We begin with an 86-residue minibinder that lays two helices against its target, an acylphosphatase from Protostomia.

Here is the target: MNSNPSKSKPSVTRTSLTSQRGSLPSTTTGGLVSIDFEIRGKVQGVHFRKYTQRKATELRLRGWCKNTEHGTVAGRMEGERLQIDMMKDWLKRVGSPKSRIDGADFKTAKAISSFSYGDFQIIK

And here is the starting design: NEEELERLKRELERIEEMLEKLMEISPKIMKKLAKAKKEGNEDEVEKYQRLVIMVMKEEIRLSRDYRRLDRKRERLKRKQKRDDDQ

Backbone model:
């Protein structure tokens, strides 16, 4: 558990301090974000999901991605803000070598208290 | 011409190899970053954050180059096909 004395302006609300992970520090643990995405372009049939899974795993993100009926790749990723921001850049500008990325849509990010997934998977 | 198409093929393959090397390096940097965070070593955290960002910038640059050259290759292929079909 991360136990942090919080220094803040006076307020009637206190920062919540809980140890939720059993084996980890006891404090309010922030920083995890969940975001849905959809990538347009030549992104099916070019190993885009395999490279997405590989990159997400490298960045310690969890979630999933899939091919859609409309020729896009859609998914969800969860992780720390820096890694999420890096993955957004990768999805917009890098992708798989043979892909062409015409656009990327990201839904509003949501703060989450814990991961919803054990890893990053390709699903059908 | 055929010479230019072969040159483009070789350059595209070289960029793919460079991207693969960055993908081998990046996890090692991420592992060191995770260790530095766990140890509370602020100087090492900053160092490895900058390194992982630098790798991403290089991946972006190489991907841009790849697509530029690939578009050029595809245009030359279409031109050659039209010339052959006359």

The binder's first helix runs past target Tyr51, Arg54 and Glu58 toward Glu80. Its second covers target Met86, Trp90 and Val94, then reaches the loop from Ser96 to Ser99. Every verdict on binding comes from computed assessments of predicted structures, with nothing measured. Each round makes substitutions in the best binder so far, the incumbent.

## Round 1: M30I + S63A

Binder Met30 rests against target Leu59, Arg60 and Gln83, and binder Ser63 against target Val94. Changing both is predicted to diminish binding, so we keep the starting design. Ile30 meets target Glu58 and Leu59, while Ala63 still touches Val94. The shorter reach of isoleucine may be the cost, though neither substitution is tested alone.

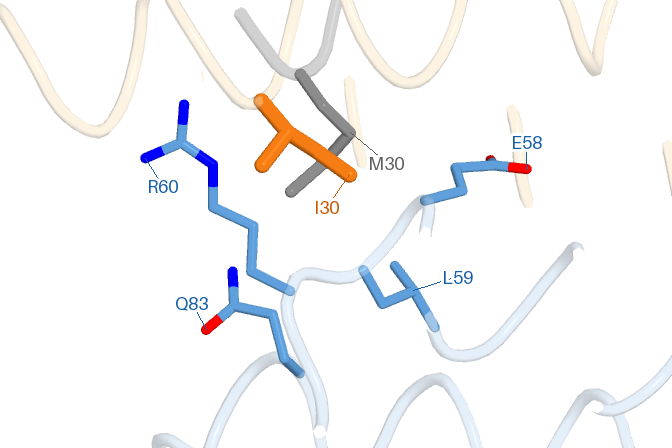
M30I, with the old side chain in gray, the new in orange, and target Glu58, Leu59, Arg60 and Gln83 in blue. Each close-up shows one of several predicted models, with close polar atoms joined by dashes; the text follows the consensus of the predictions, so the two can differ.

## Round 2: M56L + I60M + D70Y + K72H

On the binder's second helix, Met56 covers target Met86 and Trp90, and Ile60 covers target Arg93 and Val94. Binder Asp70 and Lys72 have no lasting partners. This variant is expected to be a stronger binder and becomes the incumbent. Contacts at all four positions stay the same, but binder Arg64 no longer sits near target Arg93. Better fit or less charge repulsion could explain the gain.

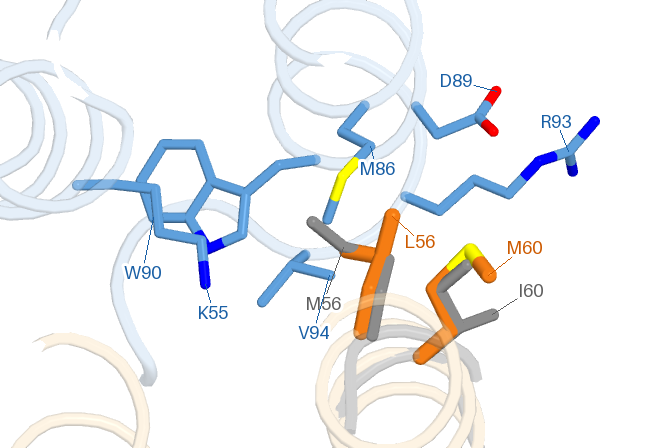
M56L + I60M beside target Met86, Trp90, Arg93 and Val94.

## Round 3: M30F + Q49N + L56I + Y66E

Here binder Met30 touches target Leu59 and Gln83, and binder Gln49 touches target Leu82. Binder Leu56 sits on target Met86 and Trp90, and binder Tyr66 on target Pro97. Replacing them is expected to hurt badly. No reliable pose emerges, perhaps because packing is disturbed all along the interface.

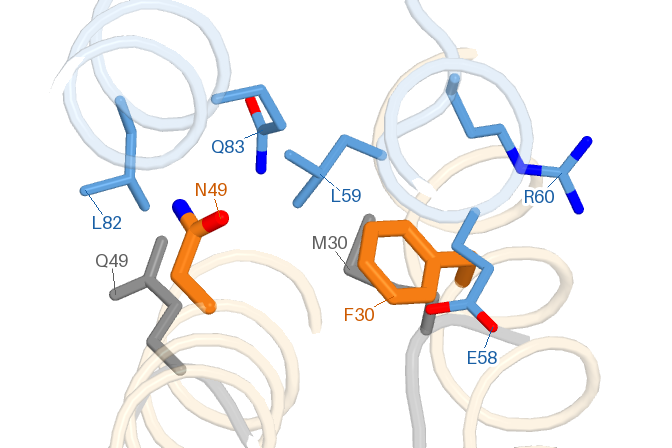
M30F + Q49N near target Leu59, Arg60, Leu82 and Gln83.

## Round 4: P27H + K31L + M60Q + R67E

Binder Pro27 leans on target Glu58, Lys31 grazes target Arg60, and binder Met60 covers target Arg93 and Val94. Binder Arg67 hydrogen-bonds to the target backbone at Arg93, Val94 and Ser99. The set is predicted to diminish binding sharply, and the binder cannot be placed with confidence. Glu67 is one suspect, since a carboxylate cannot donate hydrogen bonds to backbone carbonyls.

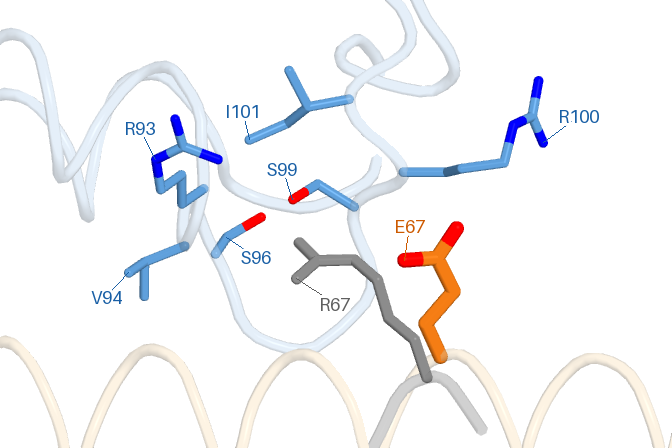
R67E beside target Arg93, Val94, Ser96 and Ser99.

## Round 5: E24T + P27G

Binder Glu24 only brushes target Arg54, while Pro27 presses on target Glu58. The pair is expected to help, and we carry both forward. Thr24 has no steady partner and Gly27 hardly reaches Glu58. Binder Ser26 stops packing against that glutamate, and binder Glu20 gains a hydrogen bond to target Tyr51. Removing a proline may let the helix settle more comfortably.

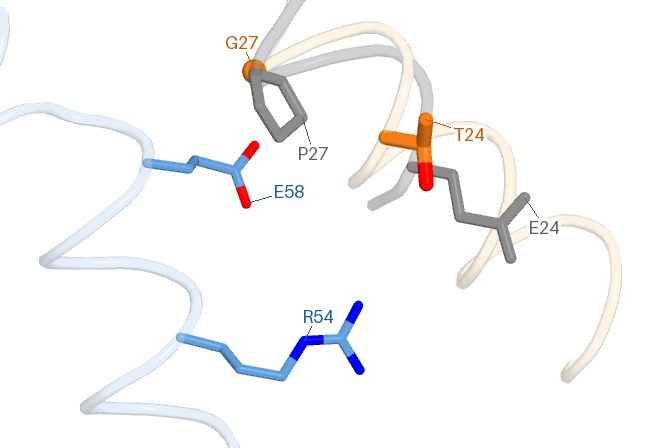
E24T + P27G with target Arg54 and Glu58.

## Round 6: E16V + S26N

Binder Glu16 lies against target Pro97, and Ser26 hydrogen-bonds to target Glu58. We get what is expected to be a weaker binder, so the incumbent stays. Both contacts survive, however, and packing is added on target Glu58, Tyr51 and Met86. The contacts do not explain this loss.

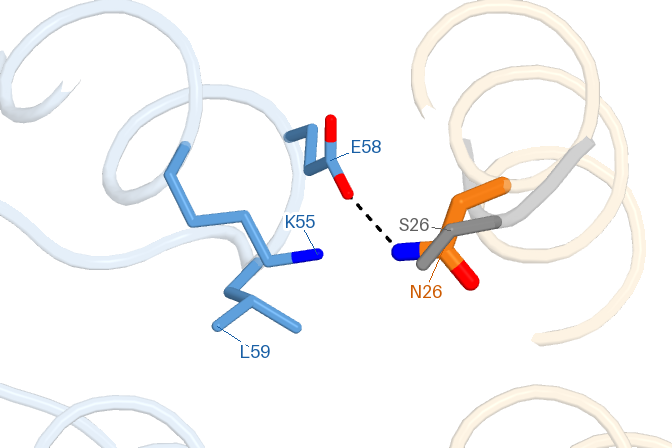
S26N among target Lys55, Glu58 and Leu59.

## Round 7: E16K + S63N

Again binder Glu16 starts on target Pro97, while Ser63 touches target Val94 and bonds to the backbone there and at Arg93. These substitutions are expected to hurt. Lys16 scarcely meets Pro97. Asn63 keeps serine's contacts, but binder Arg67 loses its bond to the target's Arg93 backbone, possibly through crowding by its larger neighbor.

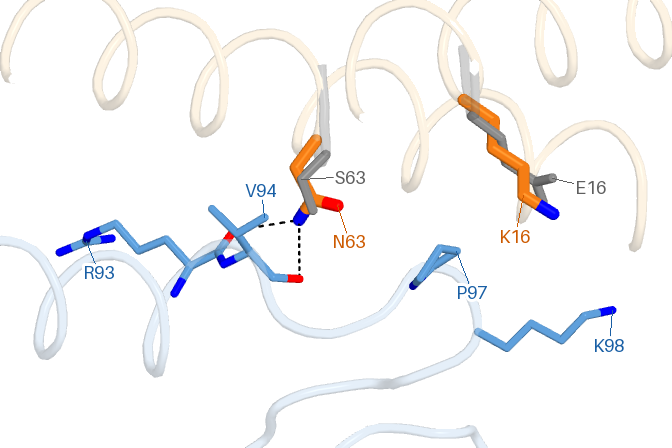
E16K + S63N with target Arg93, Val94, Pro97 and Lys98.

## Round 8: K37F + V52F

Binder Lys37 forms a salt bridge with target Glu80, and Val52 sits against target Met86. Two phenylalanines here are predicted to diminish binding greatly. The salt bridge disappears, Phe37 just skims target Thr27, and Phe52 contacts target Leu59 and Met86. The pose shifts, taking binder Leu56 off Met86 and costing binder Arg67 hydrogen bonds. Lost charge pairing and added bulk may both contribute.

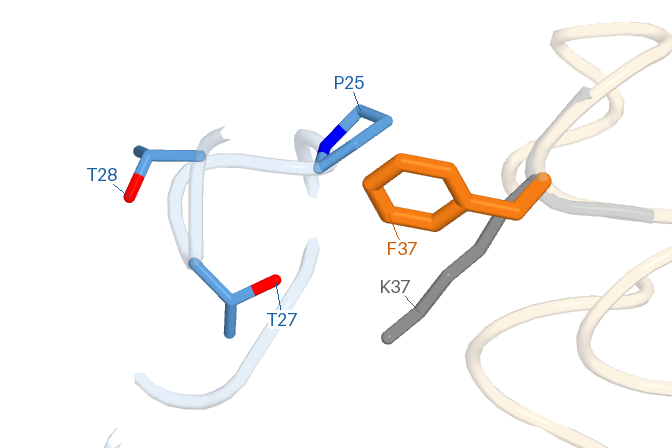
K37F near target Pro25, Thr27 and Thr28, with the old binder laid onto the new pose.

## Round 9: S26Y + M30Y + S63D + R67W

Binder Ser26 bonds to target Glu58, and Met30 nestles against target Leu59, Arg60 and Gln83. Binder Ser63 and Arg67 hold the target backbone around Val94. The variant is expected to be a far weaker binder. It has no dependable pose to inspect, but the large rings plausibly overcrowd the interface.

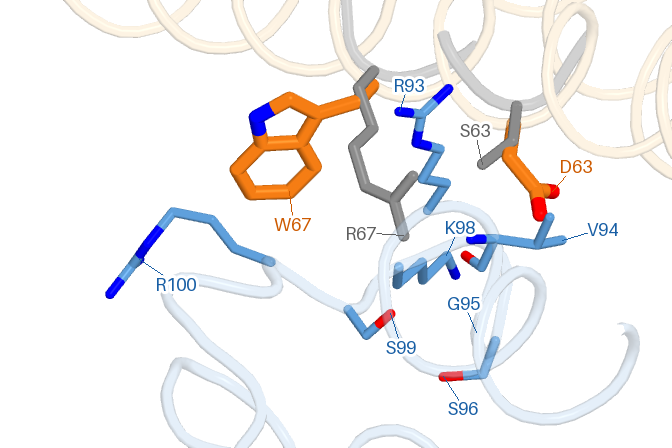
S63D + R67W laid onto the earlier design's pose, near target Arg93, Val94 and Ser99.

## Round 10: M23L + M30F + K37N + L56Q

Binder Met23 lies along target Arg54 and Lys55, and Met30 along target Leu59, Arg60 and Gln83. Binder Lys37 pairs with target Glu80, and Leu56 covers target Met86 and Trp90. This combination is expected to hurt severely. Phe30 keeps its partners, but Leu23 loses Arg54 and Asn37 loses the salt bridge. Gln56 leaves Trp90 and bonds to target Lys55 and the Met86 backbone. Those bonds apparently cannot repay the losses.

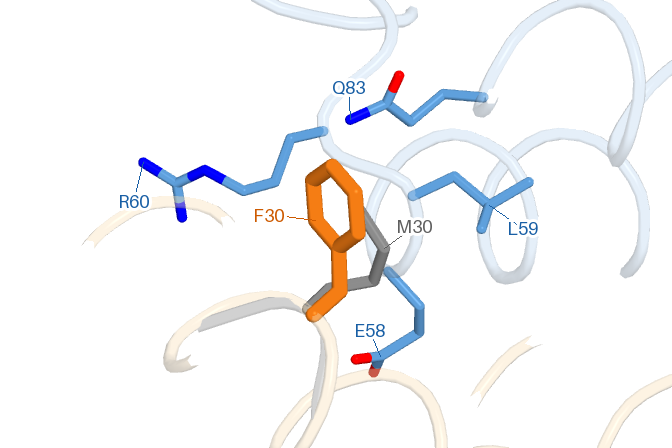
M30F by target Leu59, Arg60 and Gln83, with the old binder laid onto the new pose.

## Round 11: M30N + L56Y

Binder Met30 again starts on target Leu59, Arg60 and Gln83, and Leu56 on target Met86 and Trp90. A much weaker binder is expected from this pair. Asn30 bonds to Gln83, and Tyr56 to target Asp89 and nearby backbone. Yet the pose moves, and binder Glu20 and Ser63 lose bonds to the target. Tyrosine may be too large or polar for this spot.

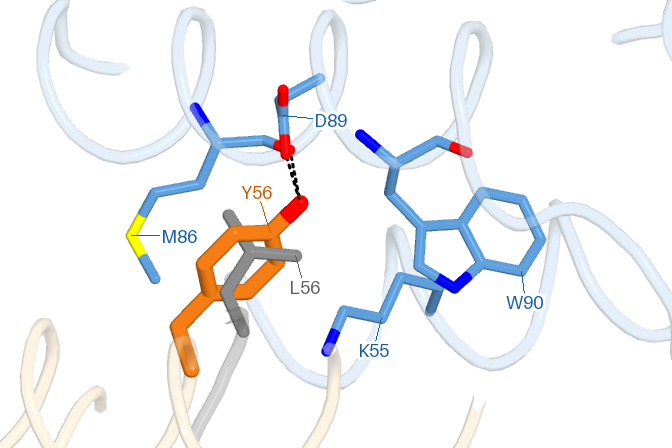
L56Y among target Lys55, Met86, Asp89 and Trp90.

## Round 12: E16R + Y70S

Binder Glu16 touches target Pro97, and Tyr70 grazes target Lys98. Predicted binding is essentially unchanged, so the incumbent stands. Neither new residue holds a steady contact, which suggests the old ones contribute little here.

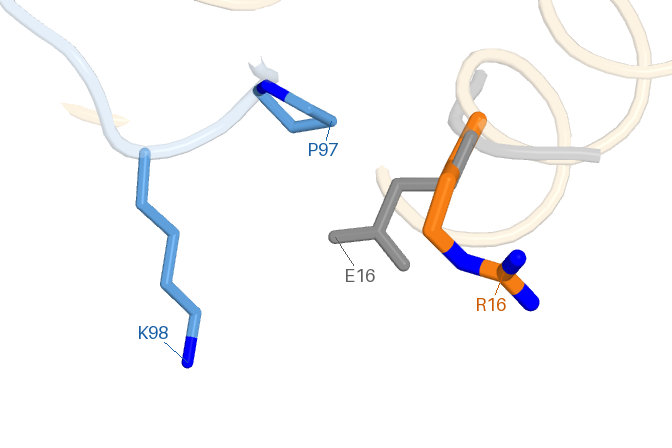
E16R near target Pro97 and Lys98.

## Round 13: E20D + R67K

Binder Glu20 bonds to target Tyr51 and pairs with target Arg54. Binder Arg67 bonds to the target backbone at Arg93, Val94 and Ser99, and to the Ser99 side chain. These substitutions are predicted to boost binding, giving us a new incumbent. Asp20 gives up Tyr51 but holds Arg54 through a salt bridge and a backbone hydrogen bond. Lys67 trades Arg93 for the backbone of target Ser96 and Pro97, and binder Met23 and Tyr66 gain packing. Lysine's compact tip may suit the loop better, though the credit belongs to the pair.

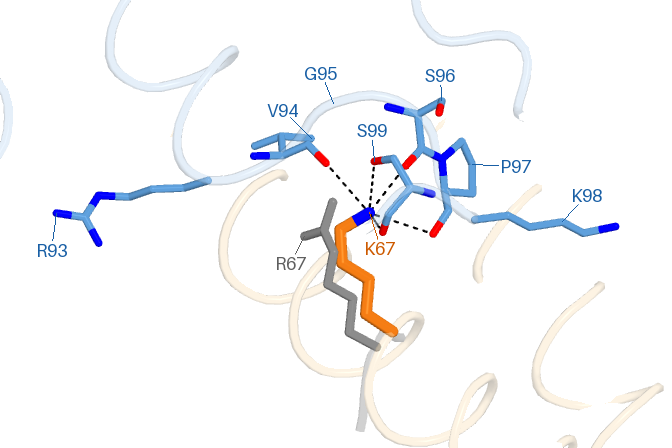
R67K beside target Arg93 through Ser99.

## Round 14: E16D + L33M

Binder Glu16 rests on target Pro97, and Leu33 only just reaches target Gln83. The changes are expected to hurt a great deal, leaving no trustworthy pose. Such light contacts do not account for so large an effect.

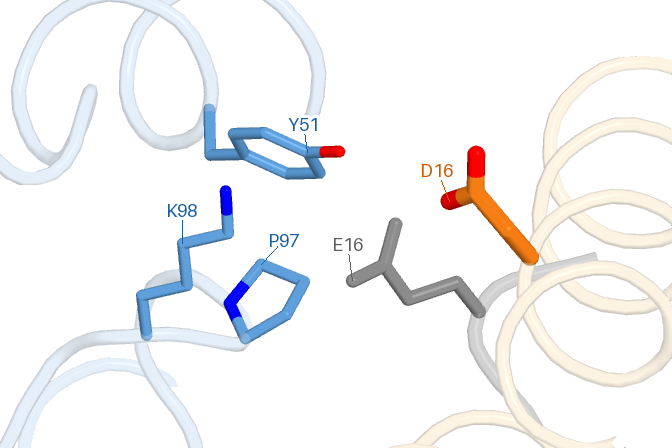
E16D near target Tyr51, Pro97 and Lys98.

## Round 15: M30F + L56K

We return to binder Met30, on target Leu59, Arg60 and Gln83, and binder Leu56, on target Met86 and Trp90. This pairing is predicted to diminish binding steeply. Phe30 exchanges Arg60 for Met86, while Lys56 leaves Trp90 and forms a salt bridge with target Asp89. Binder Gln49 and Met60 also lose packing. The salt bridge seems a poor replacement for hydrophobic cover.

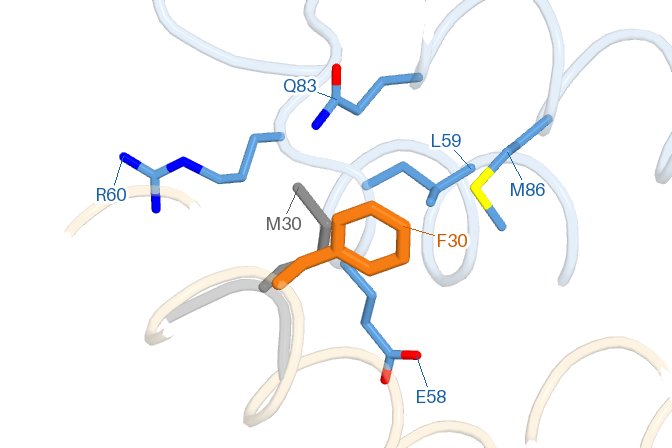
M30F with target Leu59, Arg60, Gln83 and Met86.

## Round 16: E16D + K67Y

Binder Glu16 meets target Pro97, and Lys67 bonds to the target backbone between Val94 and Ser99. The result is expected to be a much weaker binder, and its placement is uncertain. Losing lysine's bonds is a plausible cause, but E16D also appears in round 14 and may share the blame.

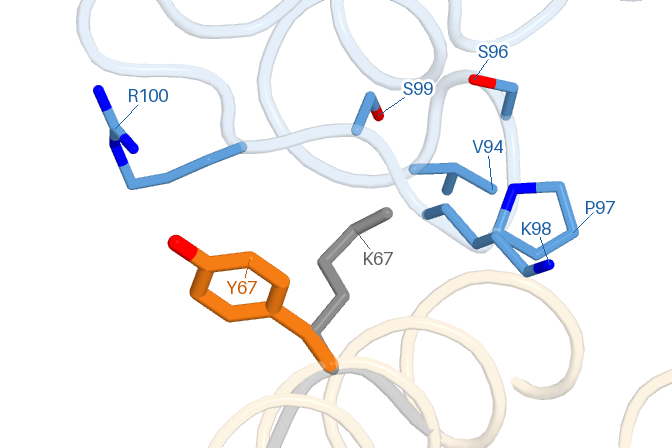
K67Y laid onto the earlier design's pose, near target Val94, Ser96, Pro97 and Ser99.

## Round 17: S26D + L56K + M60S + K67Q

Binder Ser26 now bonds to target Lys55. Binder Leu56 and Met60 cover target Met86, Trp90, Arg93 and Val94, while Lys67 holds the target loop. Changing all four is expected to hurt heavily. Asp26 gains a salt bridge to Lys55, but the pose shifts. Lys56 packs only against target Asp89, Ser60 makes little contact, and Gln67 keeps only some loop bonds. Stripping away the hydrophobic packing probably matters here.

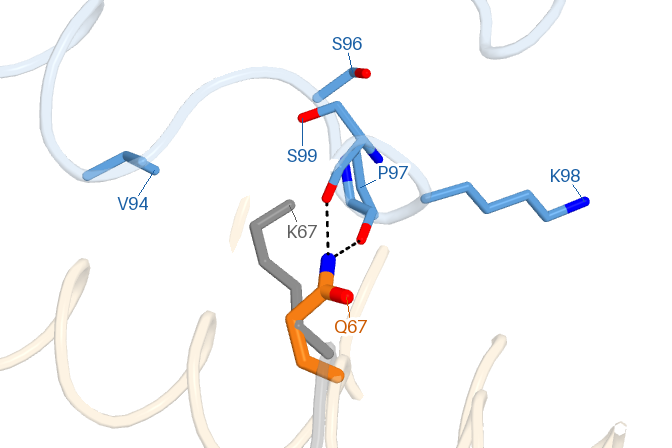
K67Q beside target Val94, Ser96, Pro97 and Ser99.

## Round 18: D20E + K67L

Binder Asp20 pairs with target Arg54, and Lys67 bonds to target Val94, Ser96, Pro97 and Ser99. The substitutions are predicted to diminish binding drastically. Glu20 keeps Arg54 and regains target Tyr51, whereas Leu67 merely brushes Ser99. Since earlier incumbents carry Glu20, the likelier cause is leucine, whose side chain cannot form hydrogen bonds.

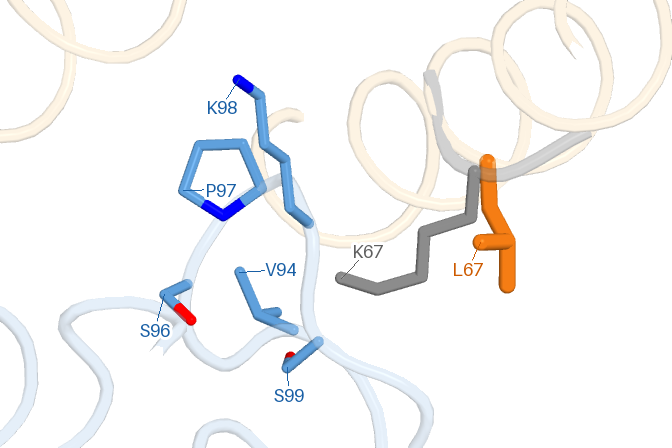
K67L beside target Val94, Ser96, Pro97 and Ser99.

## What this target wants

The best design comes from round 13 and carries E20D + E24T + P27G + M56L + I60M + R67K + D70Y + K72H. It is expected to be a far stronger binder than our starting point, with a confidently predicted interface.

Here is its sequence: NEEELERLKRELERIEEMLDKLMTISGKIMKKLAKAKKEGNEDEVEKYQRLVIMVLKEEMRLSRDYKRLYRHRERLKRKQKRDDDQ

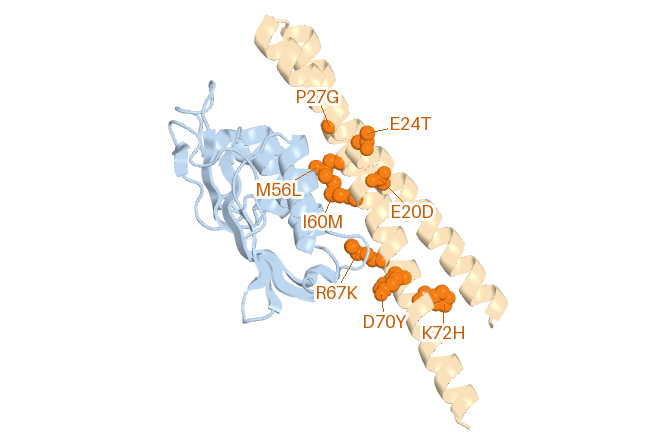
The final complex, with the target in pale blue, the binder in pale orange, and side chains that differ from the start as orange spheres.

Because substitutions always come in groups, our lessons about single positions are inferences. The predictions favor a hydrophobic center of moderate size, with binder Val52, Leu56 and Met60 over target Met86, Trp90 and Val94. Alongside it, they favor flexible methionines: binder Met23 against target Arg54, Lys55 and Glu58, and binder Met30 against target Leu59, Arg60 and Gln83.

Around that center, they favor binder Asp20 paired with target Arg54, binder Lys37 paired with target Glu80, and small serines at binder positions 26 and 63. Position 67 does best with a positively charged hydrogen-bond donor for the target's loop backbone, which is lysine in our best design.

They disfavor polar or charged residues at binder position 56, aromatic bulk at 30 or 52, and acidic or uncharged residues at 67. In these models, extra contacts do not rescue a design that gives up its central packing or its hold on the loop.